Editing a minibinder against a MarR-type protein

The starting design was a 64-residue minibinder that laid two helices and the loop between them across a mostly helical surface of its target, a bacterial HTH marR-type domain-containing protein. The structures and binding effects described here, however plausible, were computed and not measured.

Target sequence: MTDTNQAPDTGAPLDSPTSEFCLRMARAWAALSRRLDSSLGSLHGISFADYQLLLSLQRAPGGRLRRVDLAEKLGLTASGVTRSLLPLEKIGLVGRQSDPRDARVGYAIITPAGSELVVNAGVVVHNVSRMLLGAPSREQIESTSTLLAQLGGNQ

Starting binder sequence: SEEEYRRRKSFRRSLFDNARYLAETGKMKVSPENKELFVQLFEEYKVDDDEVSLEELKEYLAKA

Backbone model:
């Protein structure tokens, strides 16, 4: 009785419920990302990746992060974060700030316009997420979130 | 509260300005689904004495 609840998934690799969950999660992420890119692009002129970058800065102390720390947080290379930041700088959503003790250390900082945009875009993300999920029970959300935390380290 | 009123007004203005920008520039085609989302959120967040109207928003969306 207790062995089933505590035992690893013993199904064949091609029929494994554990493998199927991971494949469904990947498909769900792709669908969510595509929908949020579409909605954010139309309603606010930014991508979902732009939103995640701005949100990371908004949540950071002082609204800023070193560019190397931002790259690590977003899973980007140094050149990748530079490519992401340049368009946002051009439209005034982020700025640059040098470390006064070391000019080689560069910060990305969210501007007041960027902060306002991330709040407005967050309304879109909230409502689109609700529309995609329908009316899931609290139990469904909690159970799924637990598995996602094990998989991705969502903290 | 005054902060919630300002927040809603800012959000509605941002939607309105973006719809106008797309209608005037043609930079992006707006899908029927996103046009519906524009309208839904604009009305869900309406406030008293707002200067931007749903009728004008819909006119811009028709061009986008």
């Amino acid at each position: 009785m207790t062995d089933t609840n505590q035992a690893p998934d013993t199904g064949a690799p091609l029929d494994s419920p554990t493998s199927e969950f991971c494949l469904r999660m990947a498909r769900a992420w792709a669908a969510l990302s595509r929908r949020l890119d579409s909605s954010l692009g139309s309603l606010h002129g930014i991508s979902f990746a732009d939103y995640q970058l701005l949100l990371s800065l908004q949540r950071a102390p002082g609204g800023r992060l070193r560019r190397v720390d931002l790259a690590e947080k977003l899973g980007l290379t140094a050149s990748g974060v530079t490519r992401s930041l340049l368009p946002l700088e051009k439209i005034g959503l982020v700025g640059r700030q040098s470390d006064p003790r070391d000019a080689r250390v560069g910060y990305a900082i969210i501007t007041p316009a960027g902060s306002e945009l991330v709040v407005n875009a967050g309304v879109v993300v909230h409502n689109v997420s609700r529309m995609l999920l329908g009316a899931p029970s609290r139990e469904q959300i909690e159970s799924t979130s637990t598995l996602l935390a094990q998989l991705g380290g969502n903290q | 509260s005054e902060e919630e009123y300002r927040r809603r007004k800012s959000f509605r203005r941002s939607l309105f300005d973006n719809a106008r920008y797309l209608a005037e520039t043609g930079k992006m085609k707006v899908s029927p689904e996103n046009k519906e989302l524009f309208v839904q959120l604009f009305e869900e967040y309406k406030v008293d004495d707002d200067e931007v109207s749903l009728e004008e928003l819909k006119e811009y969306l028709a061009k986008a």

The binder sat on two patches. At one, its Leu15, Asn18, Leu22, Met28, Asn34, Leu37 and Phe38 gathered around target Ser42 and Leu43, while its Glu33 paired with target Arg35. At the other, its Ser10, Phe11, Leu41 and Tyr45 met the target stretch from Glu116 to Asn127. Each trial edited the template, meaning the best binder so far, which at first was this design.

Trial 1 combined F11I and N18F. Phe11 had rested on target Asn120, Val123 and Val124, and Asn18 had touched target Leu43 and hydrogen-bonded to its backbone. Given these edits, the binder was predicted to bind far worse. No reliable pose emerged. Phenylalanine cannot replace asparagine's side-chain hydrogen bond, which may have mattered, but either edit could have been responsible.

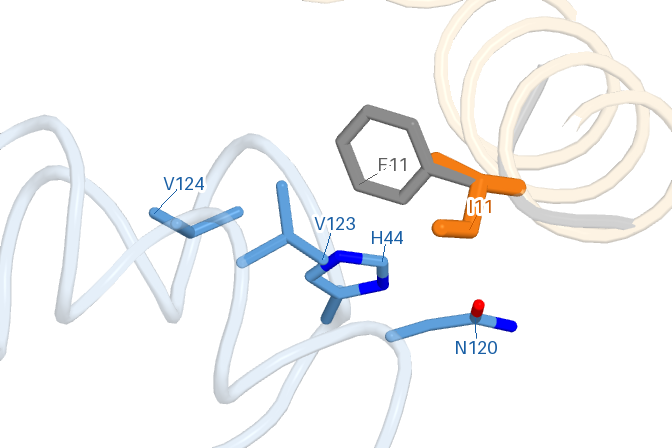
F11I laid onto the template's pose, with the old side chain gray, the new one orange, and target His44, Asn120, Val123 and Val124 blue. In every panel, a dashed line is a polar contact in that particular model; some don't hold up in repeat predictions, and the text doesn't count them.

Trial 2 paired N18T, at the contact with target Leu43, with L41H, whose leucine had lain against target Val124 and Asn127. When assessed, the binder fell far below the template in predicted binding. It could not be placed with confidence. Threonine may have missed the backbone, or histidine may have been too polar beside valine.

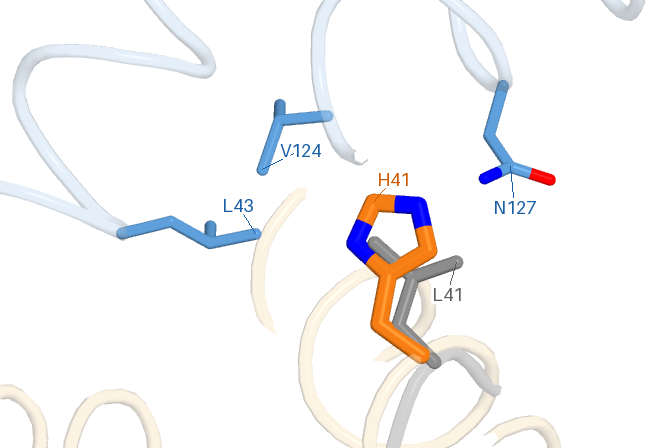
L41H laid onto the template's pose, near target Leu43, Val124 and Asn127.

Trial 3 made N34L and E44W. Asn34 had hydrogen-bonded to target Ser38, Ser39 and Ser42, whereas Glu44 only grazed target Asn127 and Arg130. The variant showed far poorer computed binding. Its pose was uncertain. Leucine's side chain cannot hydrogen-bond to serines, making N34L the likelier cause, though it was never tried alone.

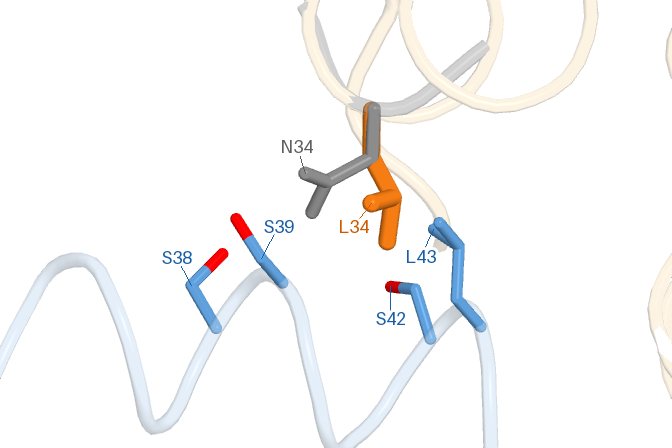
N34L laid onto the template's pose, near target Ser38, Ser39, Ser42 and Leu43.

Trial 4, E33W, replaced the glutamate that formed a salt bridge with target Arg35. It was flagged as probably indistinguishable from the template in predicted binding. Tryptophan lay against target Arg35, Val128 and Met131. Binder Leu37 also reached Met131, and binder Asn34 traded its hydrogen bond to the target's Ser38 backbone for one to Arg35. Gains and losses seemingly cancelled, and the edit was not kept.

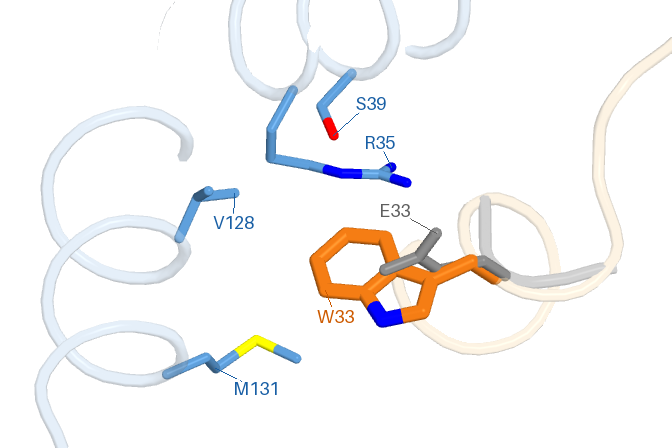
E33W beside target Arg35, Ser39, Val128 and Met131.

Trial 5 introduced L22Y and L37I, where the leucines had touched target Ser42 and Leu43, respectively. With these edits, the binder was expected to bind worse. There was no dependable pose to inspect. Tyrosine adds bulk and isoleucine branches nearer the backbone, so either might have disturbed the fit.

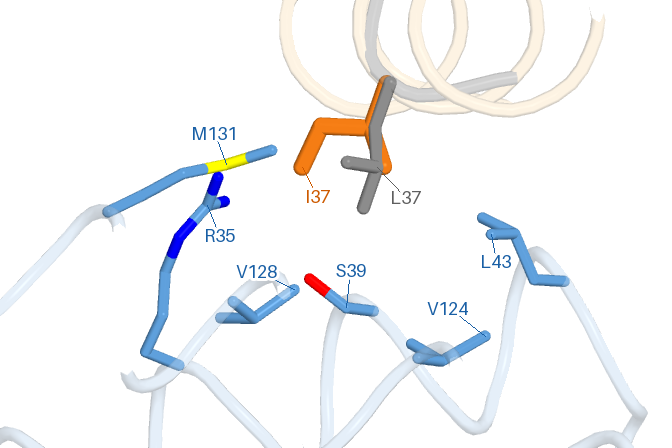
L37I among target residues including Leu43, Val124, Val128 and Met131.

Trial 6, F38R, replaced a ring that lay over target Ser42 and Leu43. On assessment, the binder was predicted to underperform the template by a wide margin. Its position on the target was unresolved. A long, positively charged side chain was probably hard to accommodate beside leucine, since burying a charge means stripping away its water.

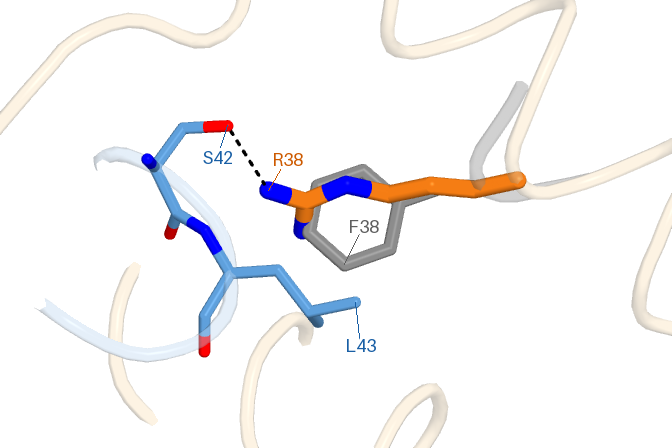
F38R beside target Ser42 and Leu43.

Trial 7 combined L15Y and L37V, changing two leucines that both pressed on target Leu43. This variant showed much poorer modelled binding. No convincing pose was found. Enlarging one partner while shortening the other may have spoiled the enclosure around Leu43, though their separate effects were unknown.

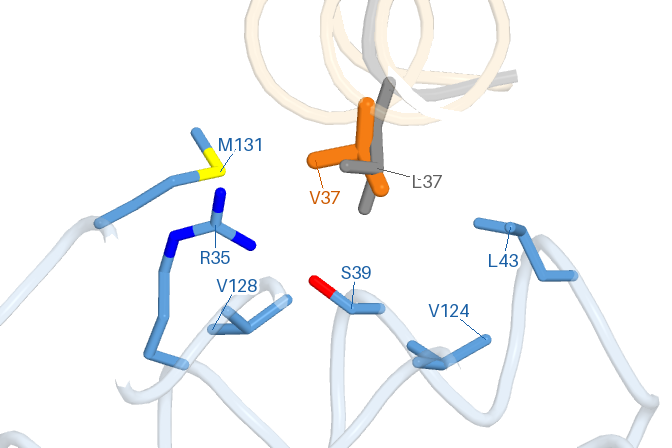
L37V among target residues including Leu43, Val124, Val128 and Met131.

Trial 8, F11H, changed the ring on target Asn120, Val123 and Val124. The prediction flagged it as probably binding like the template. Histidine retained only Asn120, and binder Leu41 lost target Val124, but binder Asn34 settled against target Ser39 and binder Gln40 hydrogen-bonded to target Asn127. These shifts may have offset one another. The template stayed as it was.

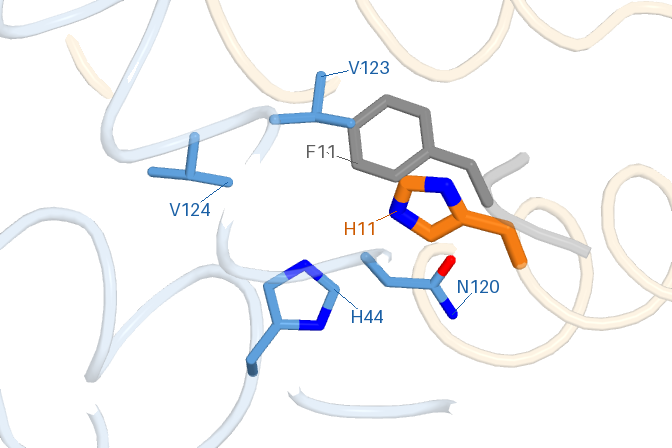
F11H beside target His44, Asn120, Val123 and Val124.

Trial 9, F38Q, replaced the ring over target Ser42 and Leu43. Given this edit, the binder was predicted to bind better, and it became the template. Glutamine still touched Leu43. Binder Ser14 and Leu15 gained contacts with target His44, binder Asn18 exchanged its hydrogen bond to the target backbone at Leu43 for one at Gly41, and binder Leu41 lost target Val124. The smaller, uncharged side chain may have let the first helix settle differently.

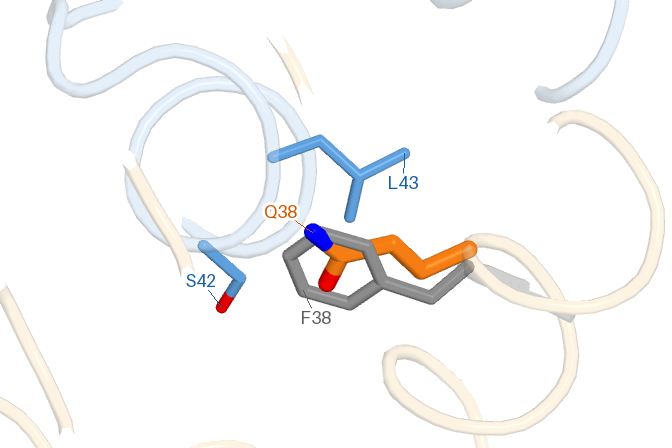
F38Q beside target Ser42 and Leu43.

Trial 10 made F11L, where phenylalanine now touched target His44, Asn120 and Val123. When assessed, the binder performed like the template in predicted binding. Leucine held Asn120 and Val123, and binder Leu41 regained target Val124. An aromatic ring seemed dispensable here, but the template was unchanged.

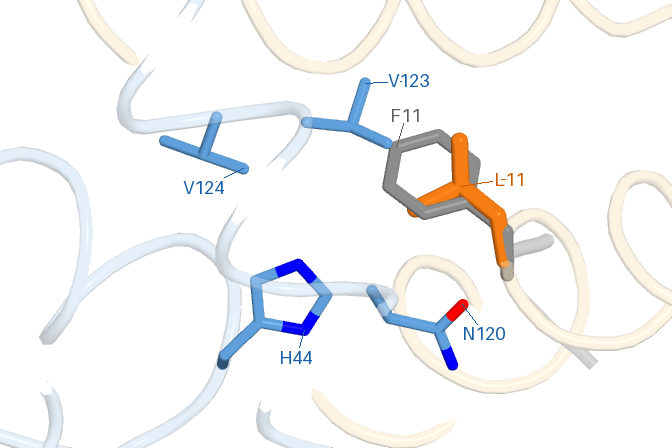
F11L beside target His44, Asn120, Val123 and Val124.

Trial 11, L22M, altered a contact with target Ser42. The variant showed far poorer predicted binding. It had no trustworthy pose, so contacts could not explain such a large effect from so mild a substitution. Perhaps leucine's particular shape helped support the binder's own fold.

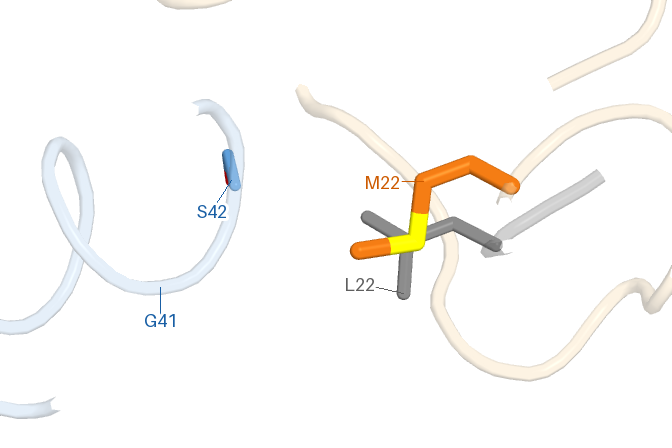
L22M beside target Gly41 and Ser42.

Trial 12 made N18R. Asn18 had hydrogen-bonded to the backbone of target Gly41 and Ser42 and leaned on target Leu43 and His44. The edit was flagged as probably tighter than the template in modelled binding, and it was carried forward with F38Q. Arginine kept the same partners, while binder Phe11, Ser14 and Leu15 lost their contacts with His44. The contacts did not explain the gain, although arginine's long reach and several hydrogen-bond donors may have suited the backbone carbonyls.

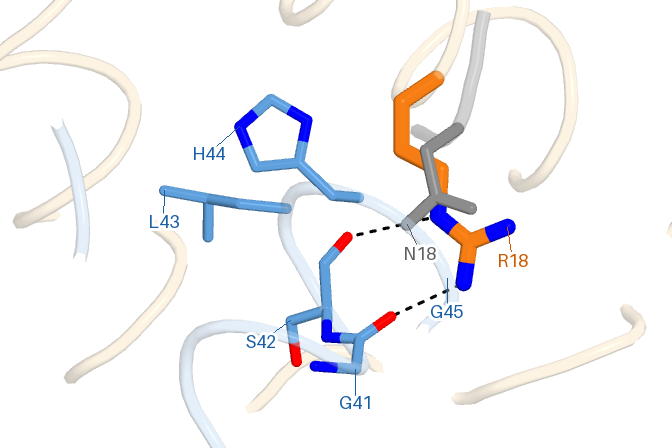
N18R beside target Gly41, Ser42, Leu43, His44 and Gly45.

Trial 13 combined F11L and Q38Y. Phe11 had covered target Asn120, Val123 and Val124, and Gln38 had touched target Leu43. With both edits, the binder was expected to bind better, and it became the template. Leu11 kept Asn120 and Val123, while Tyr38 lay over target Ser42 and Leu43 and hydrogen-bonded to the Ser42 backbone. F11L alone had been neutral, which pointed toward tyrosine, but that was on an earlier template, so the credit remained uncertain.

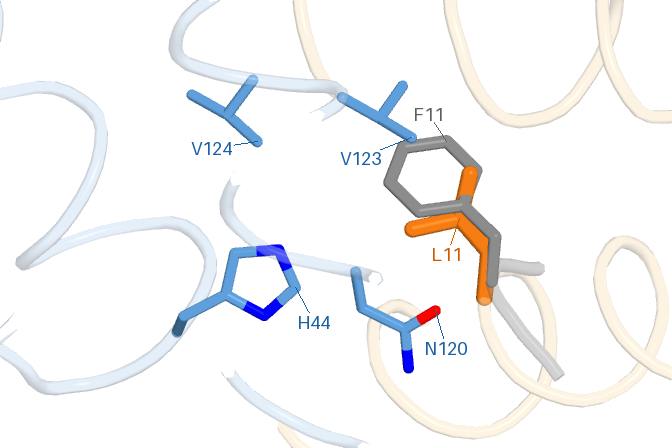
F11L near target His44, Asn120, Val123 and Val124.

Trial 14, Y38F, removed the hydroxyl bonded to the backbone of target Ser42. On assessment, predicted binding roughly matched the template's, and tyrosine stayed. Phenylalanine still covered target Ser42 and Leu43, while binder Ser10 and Leu41 gained packing against target Glu116 and Val124, respectively. The hydrogen bond therefore seemed unnecessary. Phenylalanine had earlier trailed glutamine, which suggested that the preference here depended on other binder residues.

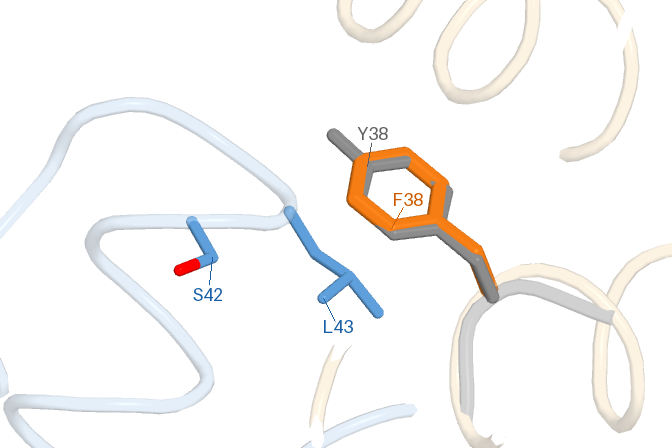
Y38F beside target Ser42 and Leu43.

Trial 15, S14M, lengthened a residue that only brushed target His44 and Asn120. The variant showed essentially unchanged computed binding and was not kept. Methionine reached target His44, Glu116, Leu117 and Asn120. The added contact may only have repaid the cost of ordering a flexible side chain against a largely polar surface.

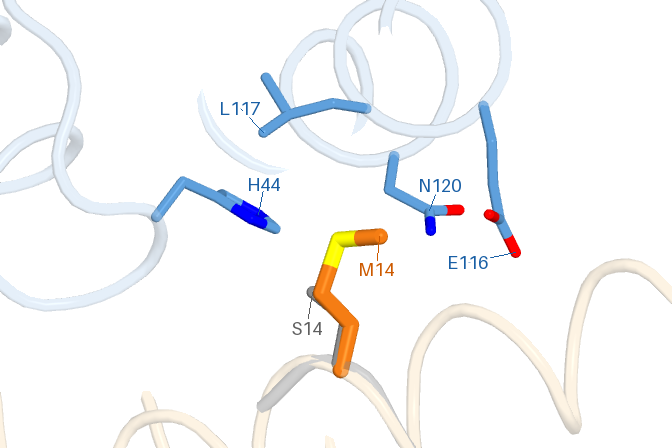
S14M beside target His44, Glu116, Leu117 and Asn120.

Trial 16 paired R18D with Y45F. Arg18 had bonded to the backbone of target Gly41 and Ser42 and touched target Leu43, and Tyr45 had rested on target Val123. The prediction flagged the variant as probably far looser than the template. It lacked a reliable pose. Negatively charged aspartate cannot donate hydrogen bonds to backbone carbonyls, a plausible cause, though Y45F could not be excluded.

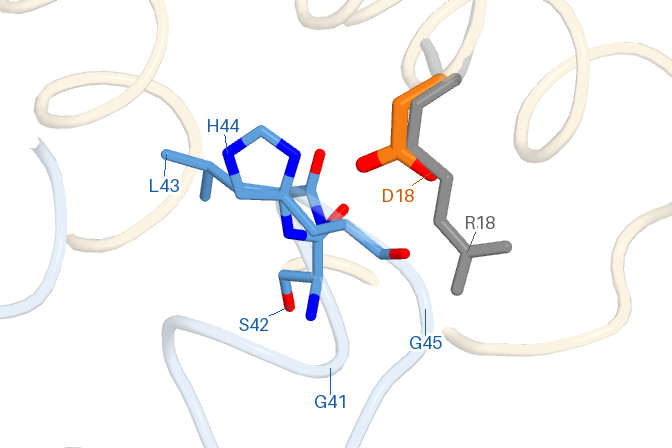
R18D laid onto the template's pose, near target Gly41, Ser42, Leu43, His44 and Gly45.

Trial 17 made L11F and M28I. Leu11 had touched target Asn120 and Val123, and Met28 had reached from the loop onto target Gly41 and Ser42. Given this pair, the binder was predicted to bind worse. Phenylalanine added target Val124 and binder Asn34 gained a hydrogen bond to target Arg35, but isoleucine scarcely reached Gly41 and Ser42. Since phenylalanine and leucine had performed alike at position 11 on an earlier template, the loop edit seemed the likelier cause.

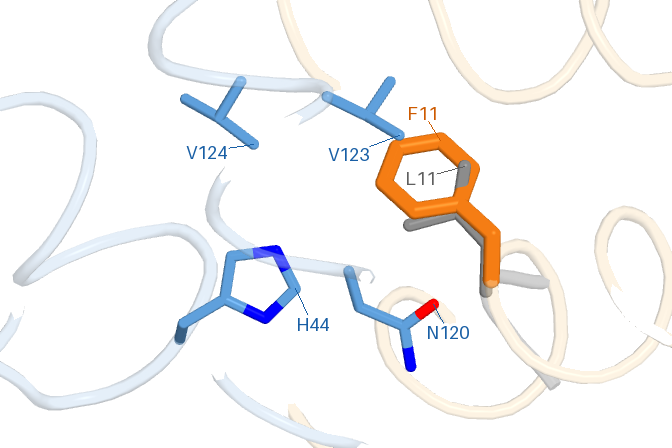
L11F beside target His44, Asn120, Val123 and Val124.

Trial 18, S14R, changed the serine lying lightly against target His44 and Asn120. When assessed, the binder fell far short of the template in computed binding. Arginine rested on Asn120, and no contacts were lost elsewhere to explain the drop. Methionine had been tolerated, so charge or the broad tip was a likelier problem than simply lengthening the side chain.

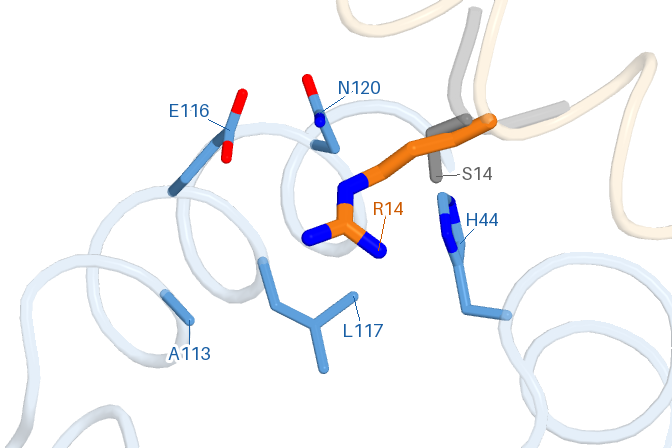
S14R beside target His44, Ala113, Glu116, Leu117 and Asn120.

Trial 19, M28Y, replaced the loop methionine on target Gly41 and Ser42. The variant showed poorer predicted binding. Tyrosine made no consistent contact with the target. Together with the isoleucine result, this suggested that a slender, flexible side chain could reach a spot that a ring or a branched one could not.

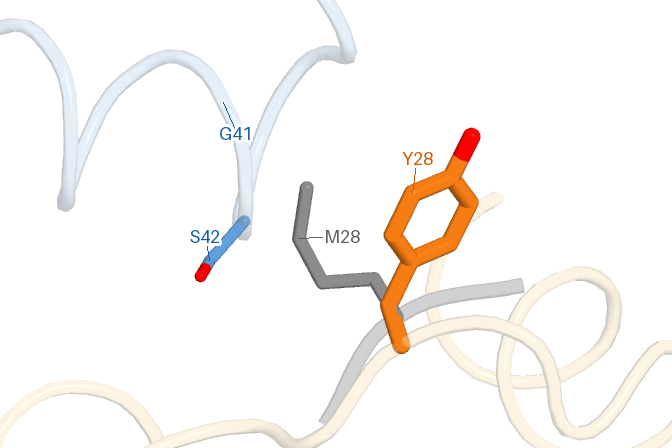
M28Y beside target Gly41 and Ser42.

The best design overall came from trial 13. It differed from the start by F11L, N18R and F38Y, the last reached by way of glutamine. It was predicted to bind far better than the starting design, with a confidently modelled interface.

Final binder sequence: SEEEYRRRKSLRRSLFDRARYLAETGKMKVSPENKELYVQLFEEYKVDDDEVSLEELKEYLAKA

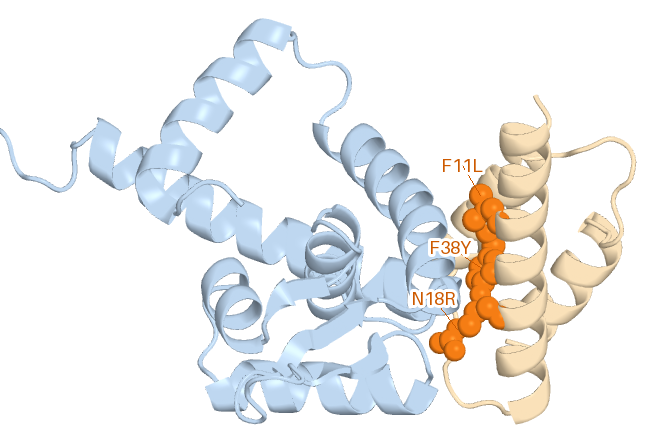
The whole final complex, with the target pale blue, the binder pale orange, and side chains that differ from the start as orange spheres.

The predictions favored a binder that surrounded target Leu43 with nonpolar surface and offered hydrogen bonds to the nearby backbone and serines. On the binder, that meant leucines at 15 and 37, arginine at 18 for the backbone of target Gly41 and Ser42, and asparagine at 34 for the target's serines. Positions 15, 34 and 37 were only edited in pairs, so their requirements were less certain. Leucine was favored at 22 and methionine at 28. Position 38 suited an uncharged side chain against target Leu43, with tyrosine and phenylalanine about equal in the final setting.

At the other patch, binder Ser10 hydrogen-bonded to target Glu116 and Asn120, and binder Leu41 and Tyr45 supplied packing, though none was edited alone. Binder position 11 accepted leucine, phenylalanine or, in the starting design, histidine, and extra contact from 14 or 33 brought no clear gain. The predictions argued against arginine at 14 or 38, methionine at 22 and tyrosine at 28, and more tentatively against giving up the hydrogen-bonding side chains at 18 and 34.